Biochemist: A lysine sits on a helix at this site, with a positive charge and a long hydrocarbon stem to offer. The target is an amidoligase family protein from Ruminococcus: MSSNFDGIKTRKYGIEIEMTGLTRSQAAKAMANVLDGRVEHEGGSYDKYVVTDAKNRKWAVVYDGSINCYNSNGDRASKSYSVEMNSPVLEYEDIPLLQEVVRALRRAGGVTGPRYCAG

The starting binder is a nanobody, numbered sequentially rather than by an antibody scheme: QVQLQESGGGLVQAGGSLRLSCAASGSTISNSDAGWYRQAPGKQRELVAHSLPNGDTDYADSVKGRFTISRDNAKNTVYLQMNSLKPEDTAVYYCNAFLQTSTGRFGEYWGQGTQVTVSS

Folding the sequences together gives this model.
């Protein structure tokens, strides 16, 4: 008899987090501190930033048109405050790191919730 | 040591102008998010103007059309030009920037603040 309990620990995953309250540049820099990462601004139609972490995985920060943008005052703001973070493929052991990344984004001003995201 | 040093505050009559300066040392201001915040007595600190690395700017609704943020990367300085000042603009103004330290990490830095007082 074997348990499939350990199957959860071997699954890979990725996450997307939509937020506002800070800019894409600010988000990428906050993440880089936690990830010991290097920030590159690739640009393009989504104004993409990439943070390369210590395992050479790429975390992305992009524009998302569905986000209702607010600045740090909580006032309506430009699309520069549209922030969608896309993680690389992660493993179970990465959960503490992912939690640190999310906390860093929130400390830097990131806010989430139904009123900020249409979808 | 990364530091932000503000200057240019003072007393001015309504309708007047001031220019605030924020000089960065120990790191470069280019490619940084930089901005000005203010705090009036009894109020929370609020964003006044934000300058992004790509040249985009953002302003509080109450100052749009009157205040202009700019930067001079050669002088490592961020400016806030404040025109058509109102008594409601009276506050301590703080410079803020996300600057890269010598270790490569990014830190949020604040100046000590400069008082702007607009008399009616």
């Amino acid at each position: 008899m074997s348990s499939n309990f350990d199957g959860i620990k071997t699954r890979k995953y990725g996450i997307e987090i939509e937020m506002t309250g800070l800019t894409r540049s600010q988000a990428a820099k906050a993440m880089a501190n936690v990830l010991d990462g290097r920030v590159e601004h690739e640009g393009g139609s989504y104004d993409k930033y990439v943070v390369t972490d210590a395992k050479n995985r790429k975390w992305a920060v992009v524009y998302d048109g569905s986000i209702n943008c607010y600045n740090s005052n909580g006032d309506r703001a430009s699309k520069s405050y549209s922030v969608e973070m896309n993680s690389p493929v992660l493993e179970y052991e990465d959960i503490p790191l992912l939690q640190e990344v999310v906390r860093a984004l929130r400390r830097a001003g990131g806010v989430t919730g139904p009123r900020y995201c249409a979808g | 040591q990364v530091q932000l040093q503000e200057s240019g505050g003072g007393l001015v009559q309504a309708g007047g102008s001031l220019r605030l300066s924020c000089a960065a040392s120990g790191s470069t201001i280019s490619n940084s998010d930089a901005g000005w915040y203010r705090q009036a007595p009894g109020k929370q600190r609020e964003l006044v103007a934000h300058s992004l690395p790509n040249g985009d700017t953002d302003y509080a609704d109450s100052v749009k059309g009157r205040f202009t943020i700019s930067r001079d990367n050669a002088k490592n300085t961020v400016y806030l030009q404040m025109n058509s000042l109102k008594p409601e603009d009276t506050a301590v103004y703080y410079c803020n920037a996300f600057l890269q330290t010598s270790t490569g990490r990014f830190g949020e830095y604040w100046g000590q603040g400069t008082q702007v007082t607009v008399s009616s």

Structural biologist: That is the target's Lys29. The structures and binding effects are all predictions and may be mistaken. Each variant is compared with the template, the best design so far.

Biochemist: What do p.Asn31Thr and p.Asp33Ala do in the binder's CDR1?

Structural biologist: The variant comes out far behind in the prediction, with no reliable pose. Asn31 makes a backbone hydrogen bond to the target's Lys29, while Asp33 forms a salt bridge with that lysine and hydrogen-bonds to the target's Thr23 and Ser25. Alanine can do neither, a plausible cost.

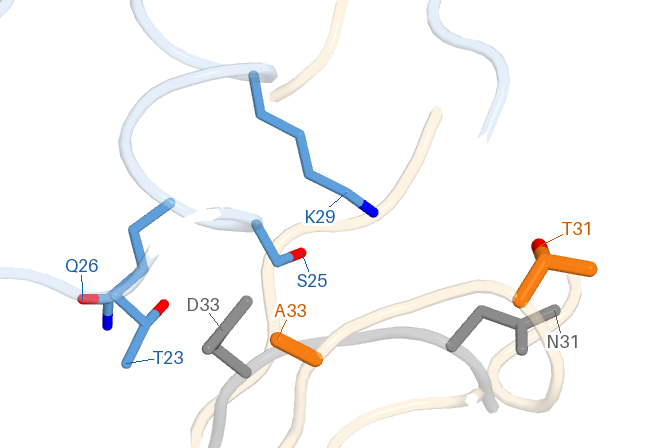
The p.Asp33Ala and p.Asn31Thr swaps near target Thr23, Ser25, Gln26 and Lys29, with old side chains gray, new ones orange and target residues blue. Dashes in these pictures mark polar contacts in a single prediction; some don't hold up in repeat predictions, and the text doesn't count them.

Biochemist: And p.Arg105Leu with p.Phe106Leu, in CDR3?

Structural biologist: That pair lands far behind. Arg105 and Phe106 both hydrogen-bond to the target's Asn33, and the ring lies against its Lys29 and Val39. The modelled binder shifts, taking Leu105 to target Arg38 and Leu106 to Val39 and Tyr49, and CDR1 loses contacts.

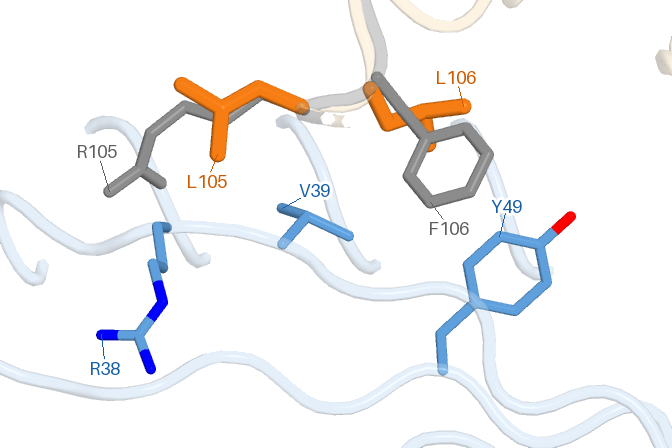
Superposed p.Phe106Leu and p.Arg105Leu, with target Arg38, Val39 and Tyr49.

Biochemist: What about p.Asp33Glu, p.Asp56Tyr and p.Thr103Ser?

Structural biologist: Far behind in the prediction, and the placement is uncertain. The acid at 33 lengthens, a bulky ring replaces CDR2's Asp56, which bonds to target Ser80, and Thr103 has no stable contact to lose. No single swap can be blamed.

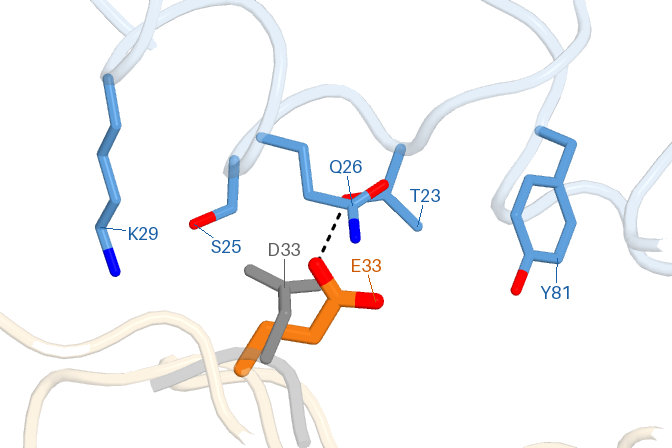
The p.Asp33Glu swap beside target Thr23, Ser25, Gln26, Lys29 and Tyr81.

Biochemist: How do p.Asp56Gly and p.Glu108His fare?

Structural biologist: They come out ahead in the prediction and enter the template. Gly56 gives up the Ser80 bond, but CDR3's His108 rests against the target's Ala108 and hydrogen-bonds to its backbone, where glutamate had no lasting contact. The binder's Phe98 reaches that alanine too. This new foothold may outweigh the framework contacts lost at target Asn71 to Asn73.

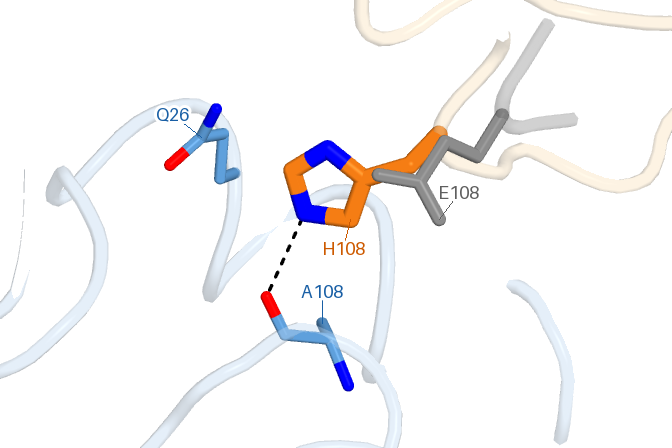
The p.Glu108His swap with target Gln26 and Ala108.

Biochemist: Then p.Asp58Leu with p.Gly107Glu?

Structural biologist: Ahead again, so both are carried forward. CDR2's Asp58 hydrogen-bonds to target Ser78 and Ser80; in a shifted pose, leucine instead nestles against Thr23 and Tyr81, whose methyl group and ring suit a hydrophobic partner. The binder's Asp33 regains its Lys29 salt bridge. Position 107 makes no steady contact either way, so leucine is the likelier contributor.

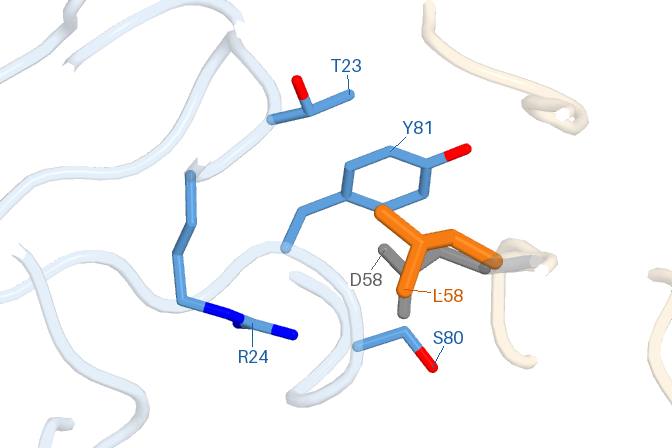
Superposed p.Asp58Leu, with target Thr23, Arg24, Ser80 and Tyr81.

Biochemist: What happens with p.Ser32Tyr and p.Arg105Leu?

Structural biologist: The prediction puts them far behind, without a dependable pose. CDR1's Ser32 only grazes target Lys29, so a ring might crowd it, and leucine cannot make arginine's side-chain hydrogen bonds at target Asn33.

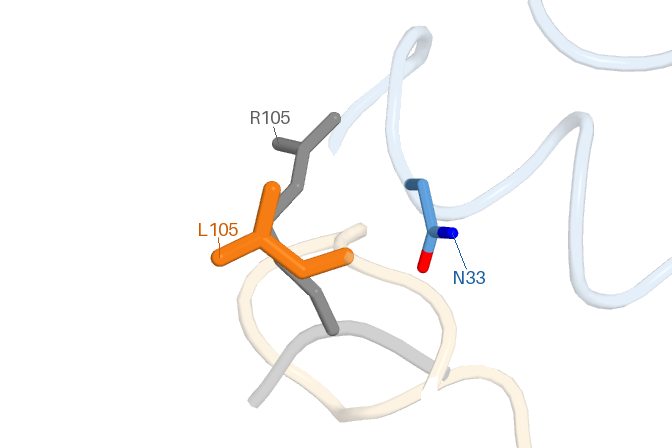
Superposed p.Arg105Leu, with target Asn33.

Biochemist: And p.Thr28Asp, p.Asn54Glu and p.Tyr59Lys together?

Structural biologist: This variant comes out ahead and becomes the template, though the contacts hardly explain why. Position 28 stays off the interface, Glu54 loses asparagine's bond to target His41, and Lys59 keeps the backbone bond to Ser80. Framework Leu47 gains target Leu22, while Arg105 loses its Asn33 bond and nears the target's like-charged Arg107.

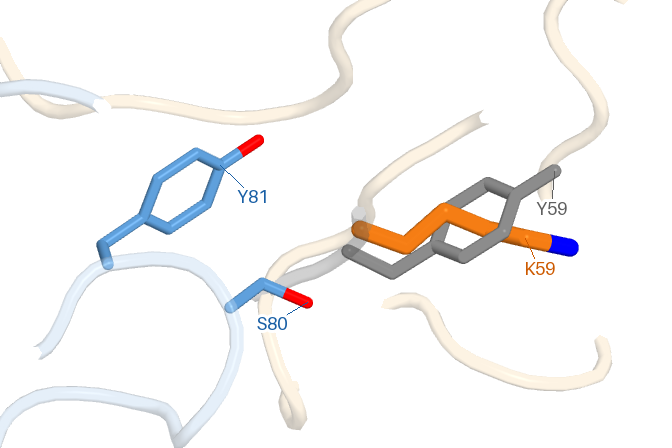
The p.Tyr59Lys swap with target Ser80 and Tyr81.

Biochemist: What of p.Asn31Glu with p.Phe106Gln?

Structural biologist: It falls far behind, and no pose is trustworthy. Asn31 now just brushes target Lys29, whereas Phe106 lies against it. Polar glutamine is probably a poor cover for the lysine's stem, though the added acid could also matter.

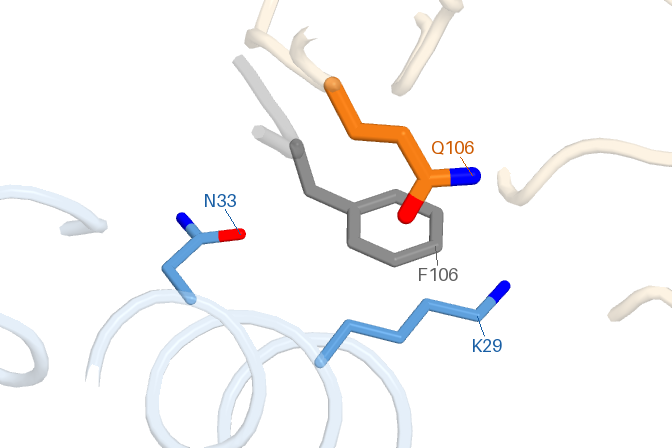
Superposed p.Phe106Gln, with target Lys29 and Asn33.

Biochemist: Suppose we take p.His50Tyr and p.Phe98Ala?

Structural biologist: They trail far behind in the prediction, with no settled placement. CDR2's His50 fits against target Thr23 and Tyr81, hydrogen-bonding to the latter, and CDR3's Phe98 covers Gln26 and Lys29. Tyrosine may be too large for the first spot and alanine too small for the second.

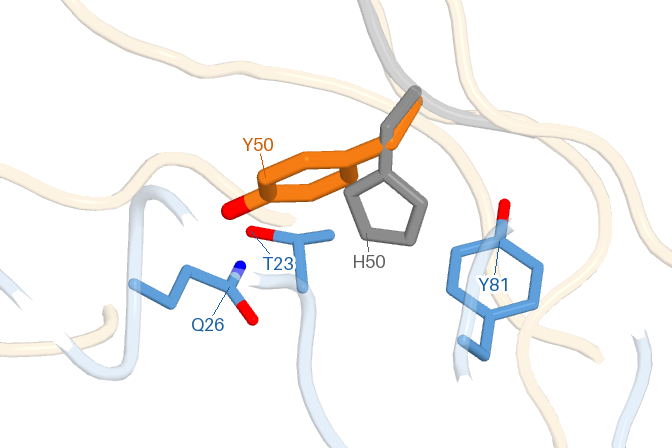
Superposed p.His50Tyr, with target Thr23, Gln26 and Tyr81.

Biochemist: How about p.Asn96His with p.Phe98Leu?

Structural biologist: Far behind as well. His96 loses asparagine's faint contact with target Gln26, yet Leu98 still touches Gln26 and Lys29. Framework contacts with target Ser72 and Asn73 disappear while CDR3 gains others, so the contacts only partly account for the drop.

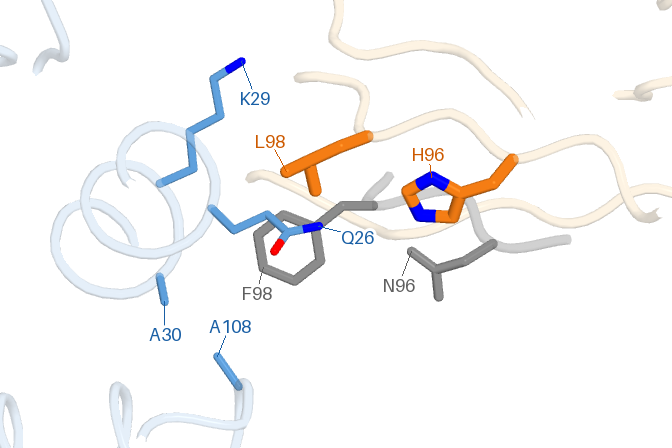
The p.Phe98Leu and p.Asn96His swaps with target Gln26, Lys29, Ala30 and Ala108.

Biochemist: And p.Asp33Ser with p.Leu58Trp?

Structural biologist: That variant comes out far behind, its pose unresolved. Serine lacks aspartate's charge for pairing with target Lys29, and tryptophan may overfill leucine's place against Thr23, Ser80 and Tyr81.

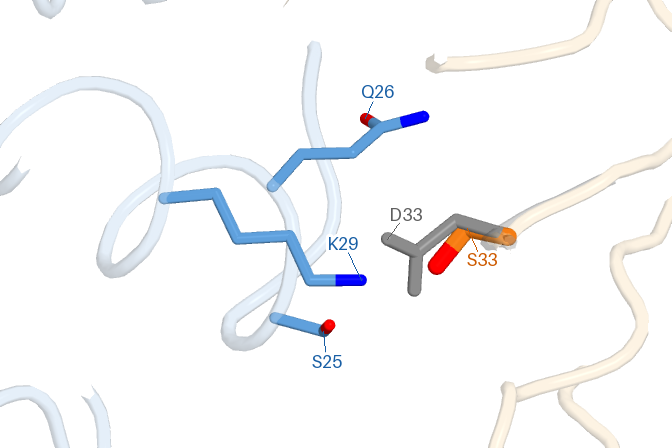
Superposed p.Asp33Ser, with target Ser25, Gln26 and Lys29.

Biochemist: What do p.Leu58Asp and p.Arg105Pro give?

Structural biologist: A prediction far behind the template. Asp58 abandons leucine's packing and sits near the target's Asp47, where like charges should repel. Pro105 touches target Arg107 instead of Asn33. A new salt bridge from binder Glu54 to Lys29 apparently cannot compensate.

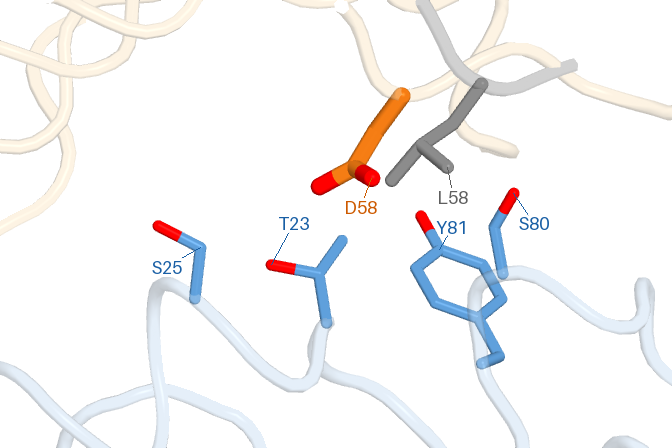
The p.Leu58Asp swap with target Thr23, Ser25, Ser80 and Tyr81.

Biochemist: And p.Arg105Ser plus p.His108Leu?

Structural biologist: Together they drop far behind, with no credible pose. Serine removes the charge conflict with target Arg107 but has little surface to offer Asn33. Leucine has no side-chain donor for the backbone of target Ala108.

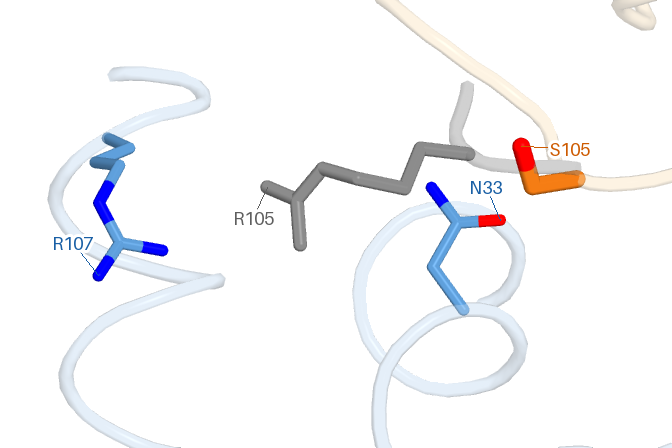
The p.Arg105Ser swap with target Asn33 and Arg107.

Biochemist: Where do p.Asp33Glu and p.Lys59Tyr land?

Structural biologist: About level in the prediction, so the template stays. Glu33 loses the salt bridge to target Lys29 but hydrogen-bonds to Thr23, Ser25 and Gln26, perhaps an even trade. Tyr59 keeps the Ser80 bond, which uses the backbone. Glutamate alone therefore seems unlikely to explain the earlier setback involving it.

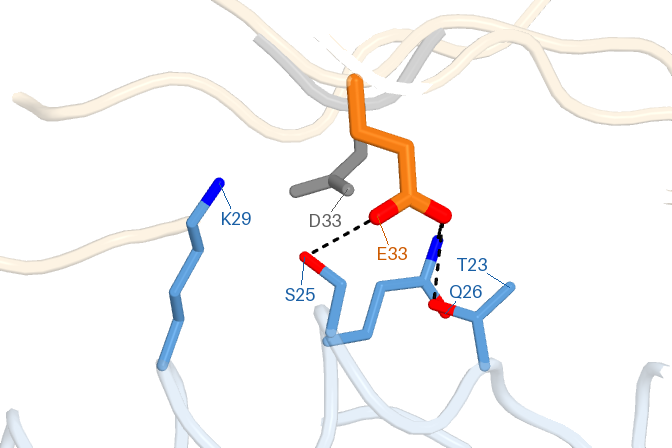
The p.Asp33Glu swap with target Thr23, Ser25, Gln26 and Lys29.

Biochemist: What about p.Arg105Ser with p.Phe106Tyr?

Structural biologist: This pair comes out far behind. Ser105 scarcely reaches target Asn33, and Tyr106 lies against Lys29 and Asn33 but loses the backbone bond. Since a ring remains, I suspect the missing arginine, though the hydroxyl may contribute.

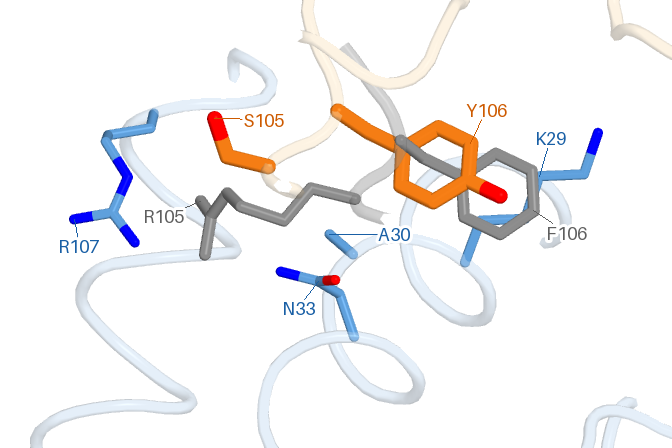
The p.Phe106Tyr and p.Arg105Ser swaps with target Lys29, Ala30, Asn33 and Arg107.

Biochemist: And p.His50Leu, p.Phe98Tyr and p.Glu107Asp?

Structural biologist: The prediction leaves them far behind and cannot place the binder firmly. Leucine forfeits histidine's hydrogen bond to target Tyr81, and tyrosine adds a hydroxyl to the ring covering Gln26 and Lys29. Either could hurt; Glu107 has no steady partner.

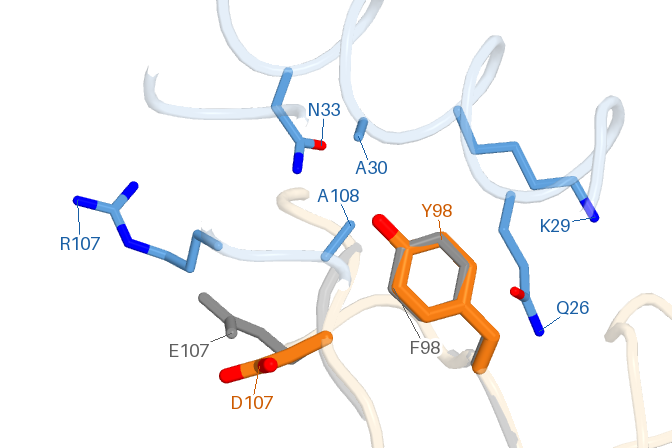
The p.Phe98Tyr and p.Glu107Asp swaps with target Gln26, Lys29, Ala30, Asn33, Arg107 and Ala108.

Biochemist: How do p.Leu52Ser, p.Lys59His and p.Phe98Gln do?

Structural biologist: They come out far behind, in a shifted pose. Ser52 meets target Thr23, where leucine only skimmed Ser25 and Tyr49. His59 loses the Ser80 bond, and Gln98 keeps Lys29 but not Gln26. Binder Asp33 also loses its salt bridge, so the damage looks distributed.

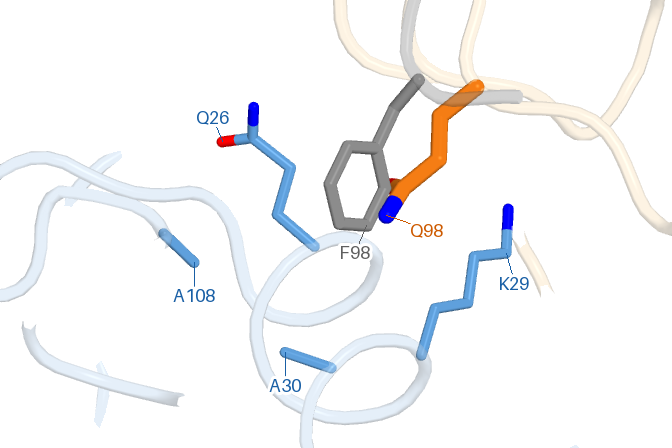
The p.Phe98Gln swap with target Gln26, Lys29, Ala30 and Ala108.

Biochemist: Which design is best overall?

Structural biologist: The one carrying p.Thr28Asp, p.Asn54Glu, p.Asp56Gly, p.Asp58Leu, p.Tyr59Lys, p.Gly107Glu and p.Glu108His. It comes out far ahead of the start in the prediction, with a confidently modelled interface: QVQLQESGGGLVQAGGSLRLSCAASGSDISNSDAGWYRQAPGKQRELVAHSLPEGGTLKADSVKGRFTISRDNAKNTVYLQMNSLKPEDTAVYYCNAFLQTSTGRFEHYWGQGTQVTVSS

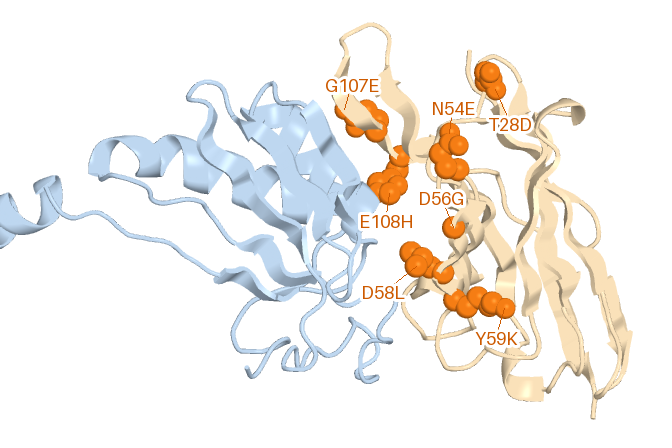
The final complex, with the target pale blue, the binder pale orange and side chains differing from the start as orange spheres.

Biochemist: So what does this target want?

Structural biologist: Swaps always come in groups here, so single-position preferences are inferences. Along the target's helix from Ser25 to Asn33, the predictions favor an acid at binder position 33, either aspartate or glutamate, phenylalanines at 98 and 106 against Lys29, and arginine at 105 despite the nearby target Arg107. Around target Thr23 and Tyr81 they favor the binder's hydrogen-bonding His50 and medium-sized hydrophobic Leu58, supported by framework Leu47 and backbone bonds from 49, 59 and 61. Binder His108 adds a donor for the backbone of target Ala108.

The predictions argue against small neutral residues at 33, an acid or a very bulky ring at 58, and replacing His50, Phe98, Arg105 or Phe106, even with close relatives.